Nanobody mutations against 2-(R)-hydroxypropyl-CoM dehydrogenase

An arginine flanked by methionine and proline marked the site on the target, 2-(R)-hydroxypropyl-CoM dehydrogenase, placing a positive charge between two nonpolar residues in one loop. All structures and binding effects described here were computed, not measured, and should be read as predictions.

Target sequence: MSGRLSGKIAIITGAGQQPGSTPGNGRATAIRFAQEGATCVLVDINRDFAEETREMIGEDKALVLAADVTEEAACRNIVGETLDTFGRIDILHNNVGMSKGDRATTDLDADVWDRIMTLNLKSMFMLCKAALPSMRERRSGSIINISSTSSLSMRPTVAYKTSKGAINTFTQHIAAENARFGVRANVIVPGLIDTPMAIERRAAETGRTREEIRAERDAMVPMGHMGEALDVANAAVFLASDEAKYITGALLPVDGGLLLKRG

Starting nanobody: EVQLLESGGGLVQPGGSLRLSCAASGFYFDEWVMSWVRQAPGKGPEWVSGIAGPGDKTYYADSVKGRFTISRDNSKNTLYLQMNSLRAEDTAVYYCARQEPDDDGLGFGYRGQGTLVTVSS

Predicted starting complex, target first:
Amino acid sequence: MSGRLSGKIAIITGAGQQPGSTPGNGRATAIRFAQEGATCVLVDINRDFAEETREMIGEDKALVLAADVTEEAACRNIVGETLDTFGRIDILHNNVGMSKGDRATTDLDADVWDRIMTLNLKSMFMLCKAALPSMRERRSGSIINISSTSSLSMRPTVAYKTSKGAINTFTQHIAAENARFGVRANVIVPGLIDTPMAIERRAAETGRTREEIRAERDAMVPMGHMGEALDVANAAVFLASDEAKYITGALLPVDGGLLLKRG
Amino acid sequence: EVQLLESGGGLVQPGGSLRLSCAASGFYFDEWVMSWVRQAPGKGPEWVSGIAGPGDKTYYADSVKGRFTISRDNSKNTLYLQMNSLRAEDTAVYYCARQEPDDDGLGFGYRGQGTLVTVSS
Repeated sequence: MSGRLSGKIAIITGAGQQPGSTPGNGRATAIRFAQEGATCVLVDINRDFAEETREMIGEDKALVLAADVTEEAACRNIVGETLDTFGRIDILHNNVGMSKGDRATTDLDADVWDRIMTLNLKSMFMLCKAALPSMRERRSGSIINISSTSSLSMRPTVAYKTSKGAINTFTQHIAAENARFGVRANVIVPGLIDTPMAIERRAAETGRTREEIRAERDAMVPMGHMGEALDVANAAVFLASDEAKYITGALLPVDGGLLLKRG
Repeated sequence: EVQLLESGGGLVQPGGSLRLSCAASGFYFDEWVMSWVRQAPGKGPEWVSGIAGPGDKTYYADSVKGRFTISRDNSKNTLYLQMNSLRAEDTAVYYCARQEPDDDGLGFGYRGQGTLVTVSS
């Protein structure tokens, strides 16, 4: 089927990326959405990173909005500008998240907890709050929230996994709340994905080679290798499309079997 | 709860050998990448070696490659580090660690109390 998202307007947060040898999940998703016929609203705090994504997509197929999604006024403006420009919102893809500064429970500063919870969870709430009225009125919409396998498994640091677990519950709540309006909400649960955030940043912070980091992460995955950003993007295309019209409240692992490990 | 208990450290002369052990409990040992991390006096932690859950793939820092061998016995939930041709710069506290998917690469997720290895004349 060609053009699985034809005519759809999609907001993608975290649509830019830091430099690296592999694409990030948000950029890959935006590119795949555009390839399937969507018009993309590319949201990132760094305008230049989002403009690079727009260049890859084609300038006529994307709008860049530089915004800090931790600010509710910015979230309202993202939705407002989208509606002013295109008259509709069909897809909201909430991809922004971070774990910087996360620690074990007794070692974590409360200010760092708040920062992680605000960026990972509150931002998704604020964007959904802003977008849902339009989706309800049109009786059509697909919200996709990016969680993590760490929401469902052990992790030595507490705030990131808590935020991602809360995303799972929040998404199921809005799925149930909005089902009668024909608005769907689903979660993608990525495992270990080969992205600049996962590889380049760790290499810089630890002094380990990219090859060592990749080999270790590959070894953790039952399929024997990390996923690619394209694997996450393809799942997002499916959930955004009318092929998923009877799917809501789902948690979809994209993890090469990682969650099947015990302990 | 995850528990990791290192043993086998001690004083050894340069060129000597030592074997470290790590007893693991509280998790499905054979499903997890395990690693050794060391910390020399006054220095930051350094990743030394890692081994896949089945034990079929092993990884080594350049500083120990050819001298150290990591292994595991999944029937005993035990991780090993065979250290040969020891040098003064190998002096450190050695930690057994279970690698977590989102670790920062410093090996401080689930780790034991450590065992001291001193290489000295």

Numbering ran sequentially along each chain, not by an antibody scheme. The binder's CDR3 met that arginine, Arg155, while CDR1 lay against target Arg262 and the helix bearing Ala219 and Met220. Each trial mutated the baseline, the best design up to that point.

Trial 1 changed CDR3 Pro101 to Tyr and Asp103 to Thr. The proline had rested on target Leu192, Met220 and Leu258, and the aspartate's backbone had hydrogen-bonded to target Arg202. With these mutations, predicted binding suffered. No reliable pose emerged, so neither could be singled out.

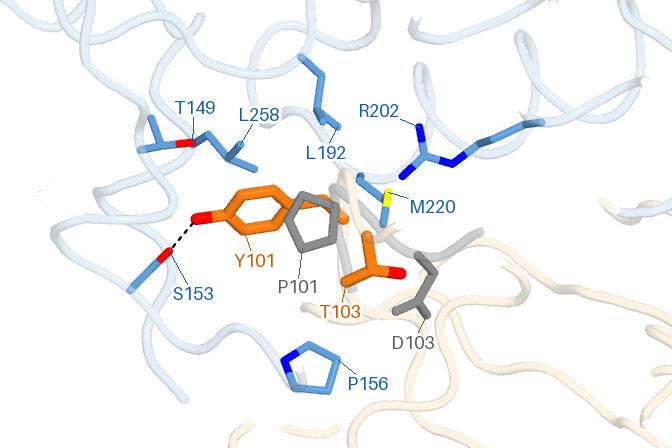
Pro101 to Tyr and Asp103 to Thr near target Leu192, Arg202 and Met220, with old side chains gray, new ones orange and target residues blue. Each close-up shows one of several predicted models, with close polar atoms joined by dashes; a bond that most other predictions lack is treated as absent in the text.

Trial 2 changed CDR1 Val33 to Tyr and CDR3 Asp102 to Trp. The valine had touched target Ala219 and Met220, while the aspartate had formed salt bridges with target Arg155 and Arg202. So edited, the binder was predicted to bind less strongly. It could not be placed with confidence, leaving added bulk and lost charge as possible causes.

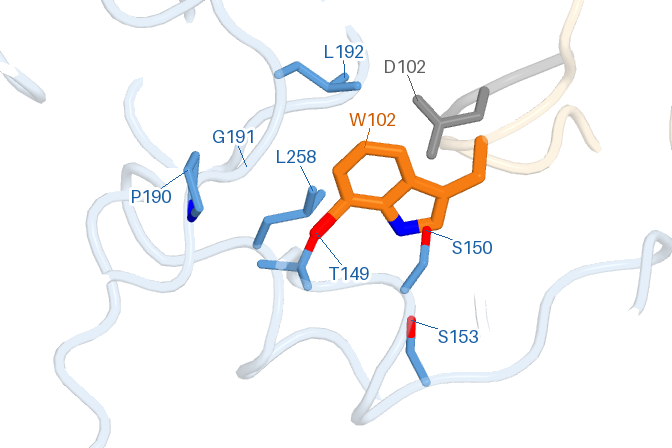
Asp102 to Trp near target Thr149, Ser150 and Leu192.

Trial 3 changed CDR3 Leu106 to Ser, replacing a side chain that lay against target Thr206. Engagement with the target was expected to be preserved, and the baseline stayed as it was. The serine hydrogen-bonded to target Arg155, and binder Asp104 gained a salt bridge to the same arginine, but binder Pro101 left target Met220. New polar contacts may have roughly offset lost packing.

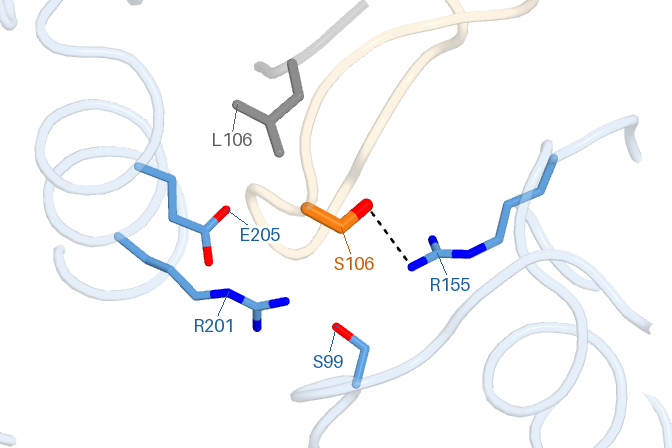
Leu106 to Ser near target Arg155 and Arg201, with the old binder laid onto the new pose.

Trial 4 changed Val33 to Phe alone, at its contact with target Ala219 and Met220. Carrying this mutation, the binder was modelled as binding worse than the baseline. There was no dependable pose to inspect, but an aromatic ring was probably too large so close to the helix, which would also fit the tyrosine result.

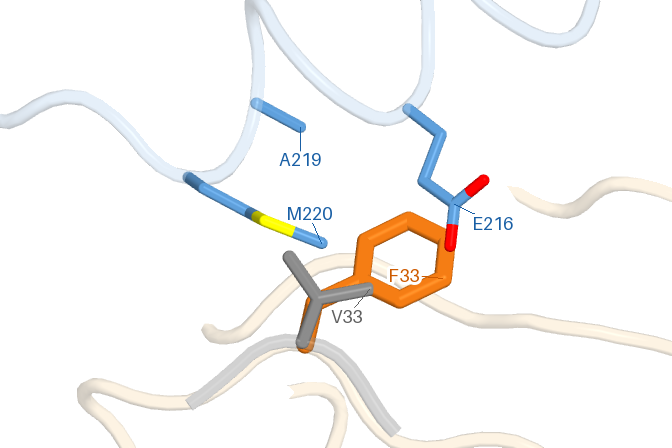
Val33 to Phe beside target Glu216, Ala219 and Met220.

Trial 5 changed Gln99 to Leu and Gly109 to Gln, both in CDR3. Gln99 had leaned on target Glu216 and Met220, and Gly109 had grazed target Pro156. There was reason to expect stronger binding, and both mutations entered the baseline. Leu99 kept the same partners, perhaps suiting the methionine better than a polar amide had, while Gln109 only brushed target Arg202. The pose shifted: binder Asp103 gained hydrogen bonds to target Ser148 and Ser150, and binder Asp102 traded its salt bridge with target Arg155 for one with Arg217. The credit could not be divided between the mutations.

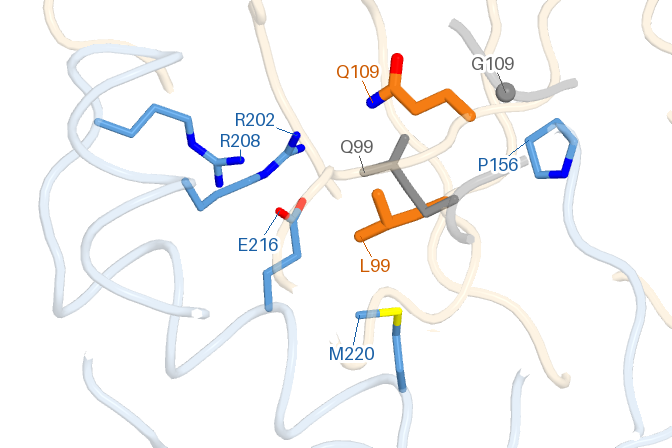
Gln99 to Leu and Gly109 to Gln with target Pro156, Arg202, Glu216 and Met220.

Trial 6 changed Pro101 to Gly and Gly105 to Tyr. The proline by then sat against target Leu258, and Gly105 had only glancing contact with target Ala198, Arg201, Arg202 and Arg217. Once the binder acquired this pair, the complex was predicted to be more stable, and both were kept. Tyr105 lay against target Arg155 and Pro156, whereas Gly101 made little contact. Binder Asp102 returned from target Arg217 to Arg155 and settled against Thr149 and Ser150. Arginine and proline offer good surfaces for an aromatic ring, and glycine may have let the loop adjust, though the effects were not separated.

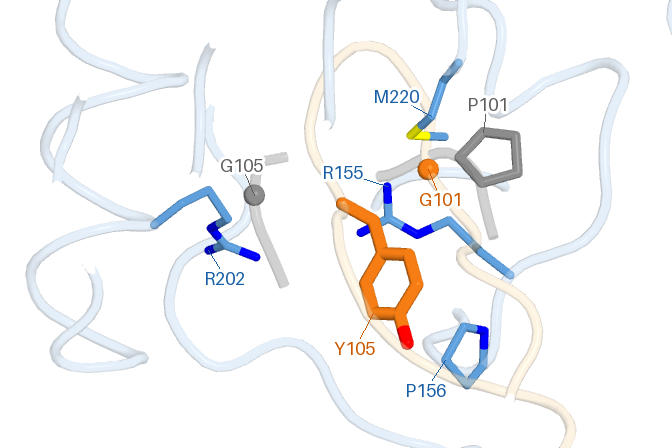
Gly105 to Tyr and Pro101 to Gly near target Arg155, Pro156 and Met220, with the old binder laid onto the new pose.

Trial 7 changed CDR3 Glu100 to Asp and Tyr105 to Thr. The glutamate had scarcely reached target Met220, while the tyrosine had covered target Arg155 and Pro156. Predicted binding suffered greatly, and no trustworthy pose was found. Loss of the ring was a plausible cause, although the shorter acid may have contributed.

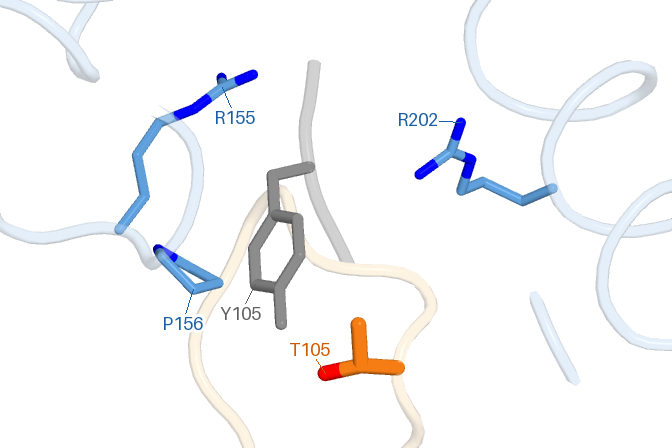
Tyr105 to Thr near target Arg155 and Pro156, with the variant laid onto the earlier design's pose.

Trial 8 changed Asp102 to Phe and Leu106 to Val. The aspartate had paired with target Arg155 beside Thr149 and Ser150, and the leucine had contacted target Arg202, Ile213 and Arg217. Edited this way, the binder was expected to bind less strongly. Phe102 lay along target Ser150, Ser153, Met154 and Arg155, and Val106 met target Met220, but binder Asp103 lost contacts with target Thr149 and Gly191. The new packing apparently did not repay the lost salt bridge and the disturbed neighbor.

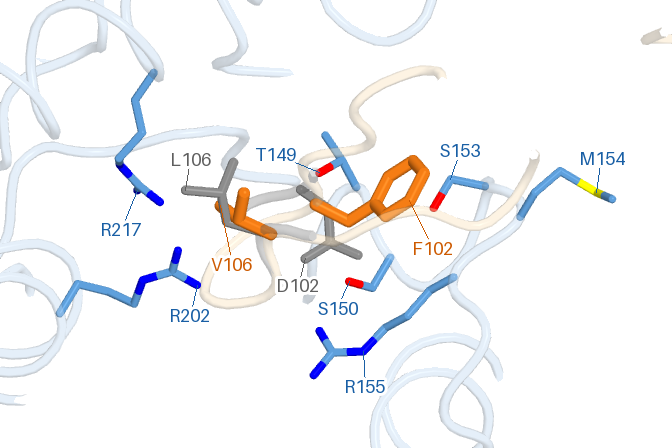
Asp102 to Phe and Leu106 to Val among target Ser150, Arg155, Arg202 and Arg217.

Trial 9 changed Arg98 to Tyr and Glu100 to Tyr, at CDR3 positions that had skimmed target Gly263 and Met220, respectively. With these on board, engagement was predicted to be impaired. Tyr100 hydrogen-bonded to target Ser153 and the Met154 backbone, but Tyr98 found no lasting partner. Binder Trp32 lost target Gly263, and binder Leu106 lost target Ile213. Those losses, or a role for Arg98 in shaping the loop, may have outweighed the additions.

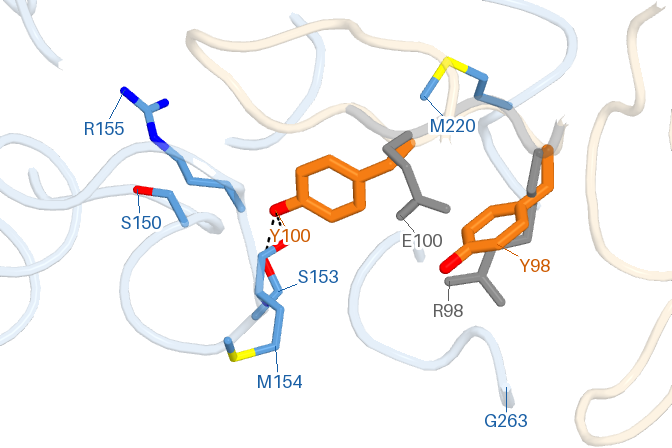
Glu100 to Tyr and Arg98 to Tyr with target Ser153, Met154, Arg155 and Gly263.

Trial 10 changed Tyr105 to Glu and Gln109 to Gly. Both old residues had rested on target Pro156, the tyrosine also on Arg155. Carrying the pair, the binder was computed to bind far worse than the baseline. Glu105 formed salt bridges with target Arg155 and Arg201, yet the proline was left almost uncovered, and binder Asp102 and Asp103 lost contacts with target Thr149. As with threonine, this suggested that position 105 needed a ring, although the reversal at 109 could also have mattered.

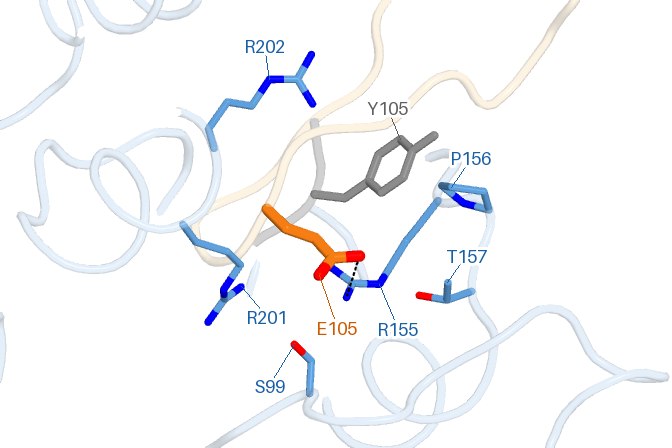
Tyr105 to Glu near target Arg155, Pro156 and Arg201.

Trial 11 changed CDR1 Tyr28 to Ile and CDR3 Tyr105 to Trp. The first had lain against target Arg262, the second against target Arg155 and Pro156. The modelling gave reason to expect weaker binding. Both replacements kept those partners, but binder Glu31 lost its salt bridge with target Arg262, and binder Leu106 no longer packed against target Arg202. Either change in shape may have unsettled its neighbors.

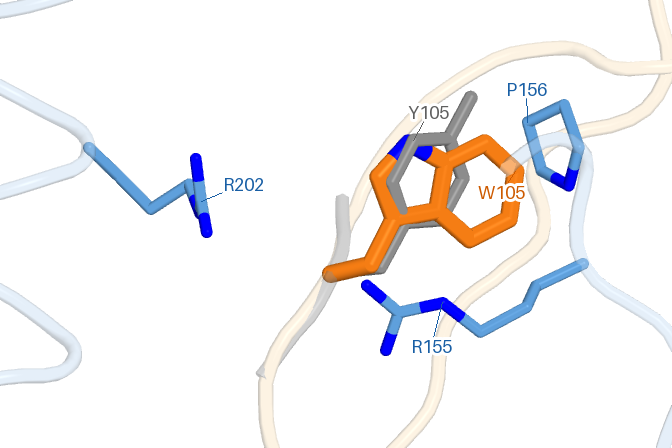
Tyr105 to Trp beside target Arg155, Pro156 and Arg202.

Trial 12 changed CDR2 Ala52 to Leu and CDR3 Asp103 to Gln. The alanine had just reached target Ala219, while the aspartate had hydrogen-bonded to target Ser148 and Tyr160 and, through its backbone, Thr149. With both mutations, the complex was predicted to be much less stable, and its pose was uncertain. A longer, neutral amide may have fitted the two hydroxyls poorly, or leucine may have crowded the helix.

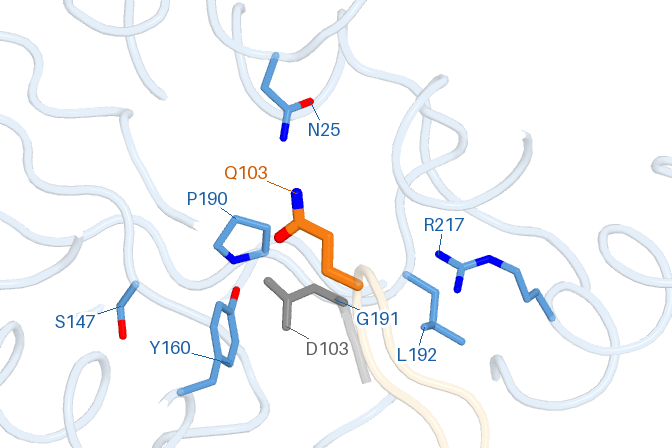
Asp103 to Gln near target Ser147, Tyr160 and Gly191.

Trial 13 changed Val33 to Ala, where the valine still touched target Ala219 and Met220. Predicted binding improved, and the mutation joined the baseline. Ala33 kept only the Ala219 contact, while binder Ala52 closed onto that same residue and binder Lys57 hydrogen-bonded to the backbone of target Gly224. The smaller side chain probably let CDR2 approach, consistent with the poorer results for phenylalanine and tyrosine.

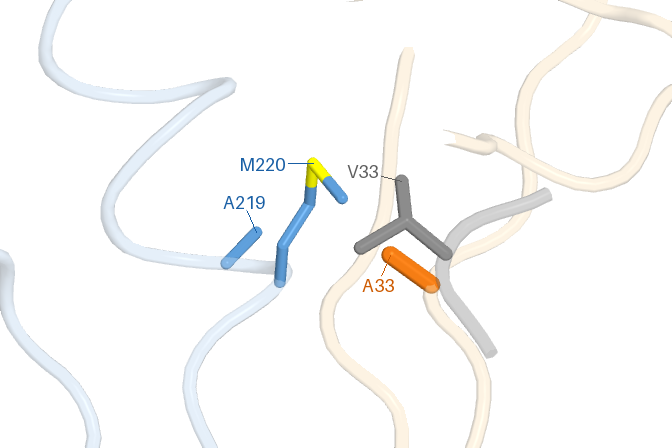
Val33 to Ala beside target Ala219 and Met220.

Trial 14 changed CDR1 Glu31 to Asp and CDR3 Leu106 to Gly. The glutamate had held target Arg262 by a salt bridge and a hydrogen bond to its backbone. The leucine had touched target Glu216 and Met220, with its own backbone bonded to target Arg202. So mutated, the binder was expected to bind more strongly, and both changes were kept. Asp31 retained the Arg262 interactions and added packing against target Lys261, while Gly106 kept the backbone bond. The shorter acid may have fitted more snugly, and the leucine side chain seemed dispensable, but neither change was tested alone.

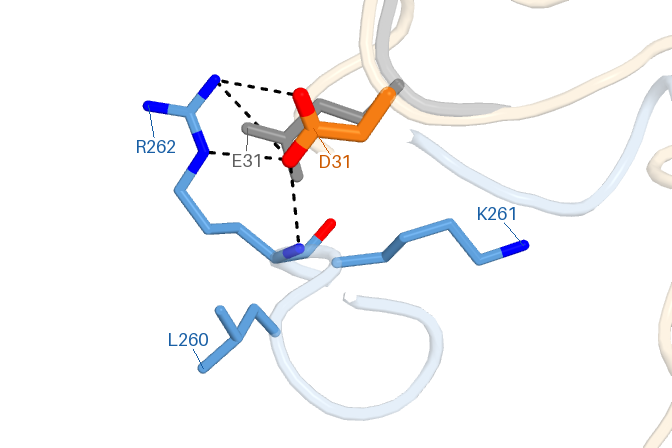
Glu31 to Asp beside target Lys261 and Arg262.

Trial 15 changed Asp102 to Leu alone, at its salt bridge with target Arg155 and its contacts with Thr149 and Ser150. Engagement with the target was predicted to be severely impaired. Leucine made only faint contacts, and binder Asp103 lost its hydrogen bonds to target Ser148 and Thr149. The aspartate at 102 therefore seemed both to match the arginine's charge and to position its neighbor, in keeping with the phenylalanine and tryptophan trials.

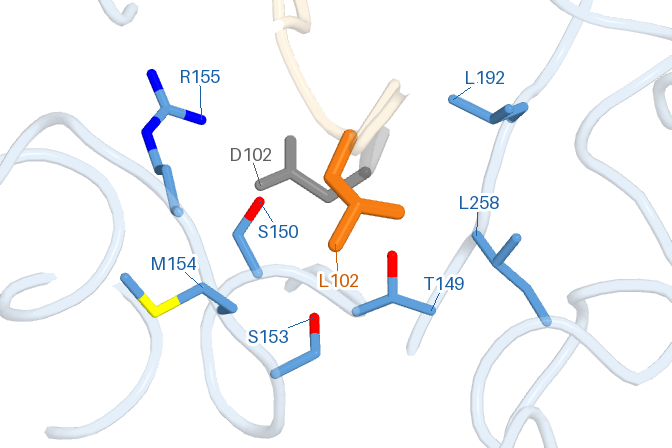
Asp102 to Leu among target Thr149, Ser150 and Arg155.

The best design came from trial 14 and was predicted to bind far better than the start. It carried Glu31 to Asp, Val33 to Ala, Gln99 to Leu, Pro101 to Gly, Gly105 to Tyr, Leu106 to Gly and Gly109 to Gln.

Final nanobody: EVQLLESGGGLVQPGGSLRLSCAASGFYFDDWAMSWVRQAPGKGPEWVSGIAGPGDKTYYADSVKGRFTISRDNSKNTLYLQMNSLRAEDTAVYYCARLEGDDDYGGFQYRGQGTLVTVSS

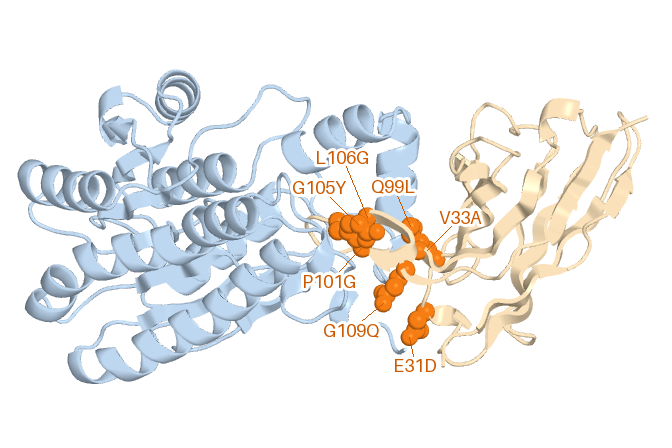
The final complex, with the target pale blue, the binder pale orange and side chains that differ from the start as orange spheres.

The predictions favored an acidic CDR3 tip followed by a ring. Binder Asp102 paired with target Arg155, binder Asp103 bonded to target Ser148 and Tyr160, and the unmutated binder Asp104 bridged target Arg155 and Arg201. Binder Tyr105 covered target Arg155 and Pro156. Around them, the favored design had glycines at 101 and 106 and a leucine at 99 against target Met220, each introduced as half of a pair. In CDR1, it had a small residue at 33 facing target Ala219, with Tyr28, Asp31 and Trp32 gathered around target Arg262.

The predictions disfavored bulk at binder position 33 and hydrophobic replacements at 102, both supported by single mutations. Paired mutations also argued against replacing Asp103 or Tyr105. Extra hydrogen bonds or salt bridges did not ensure better predicted binding when existing contacts were lost along the way.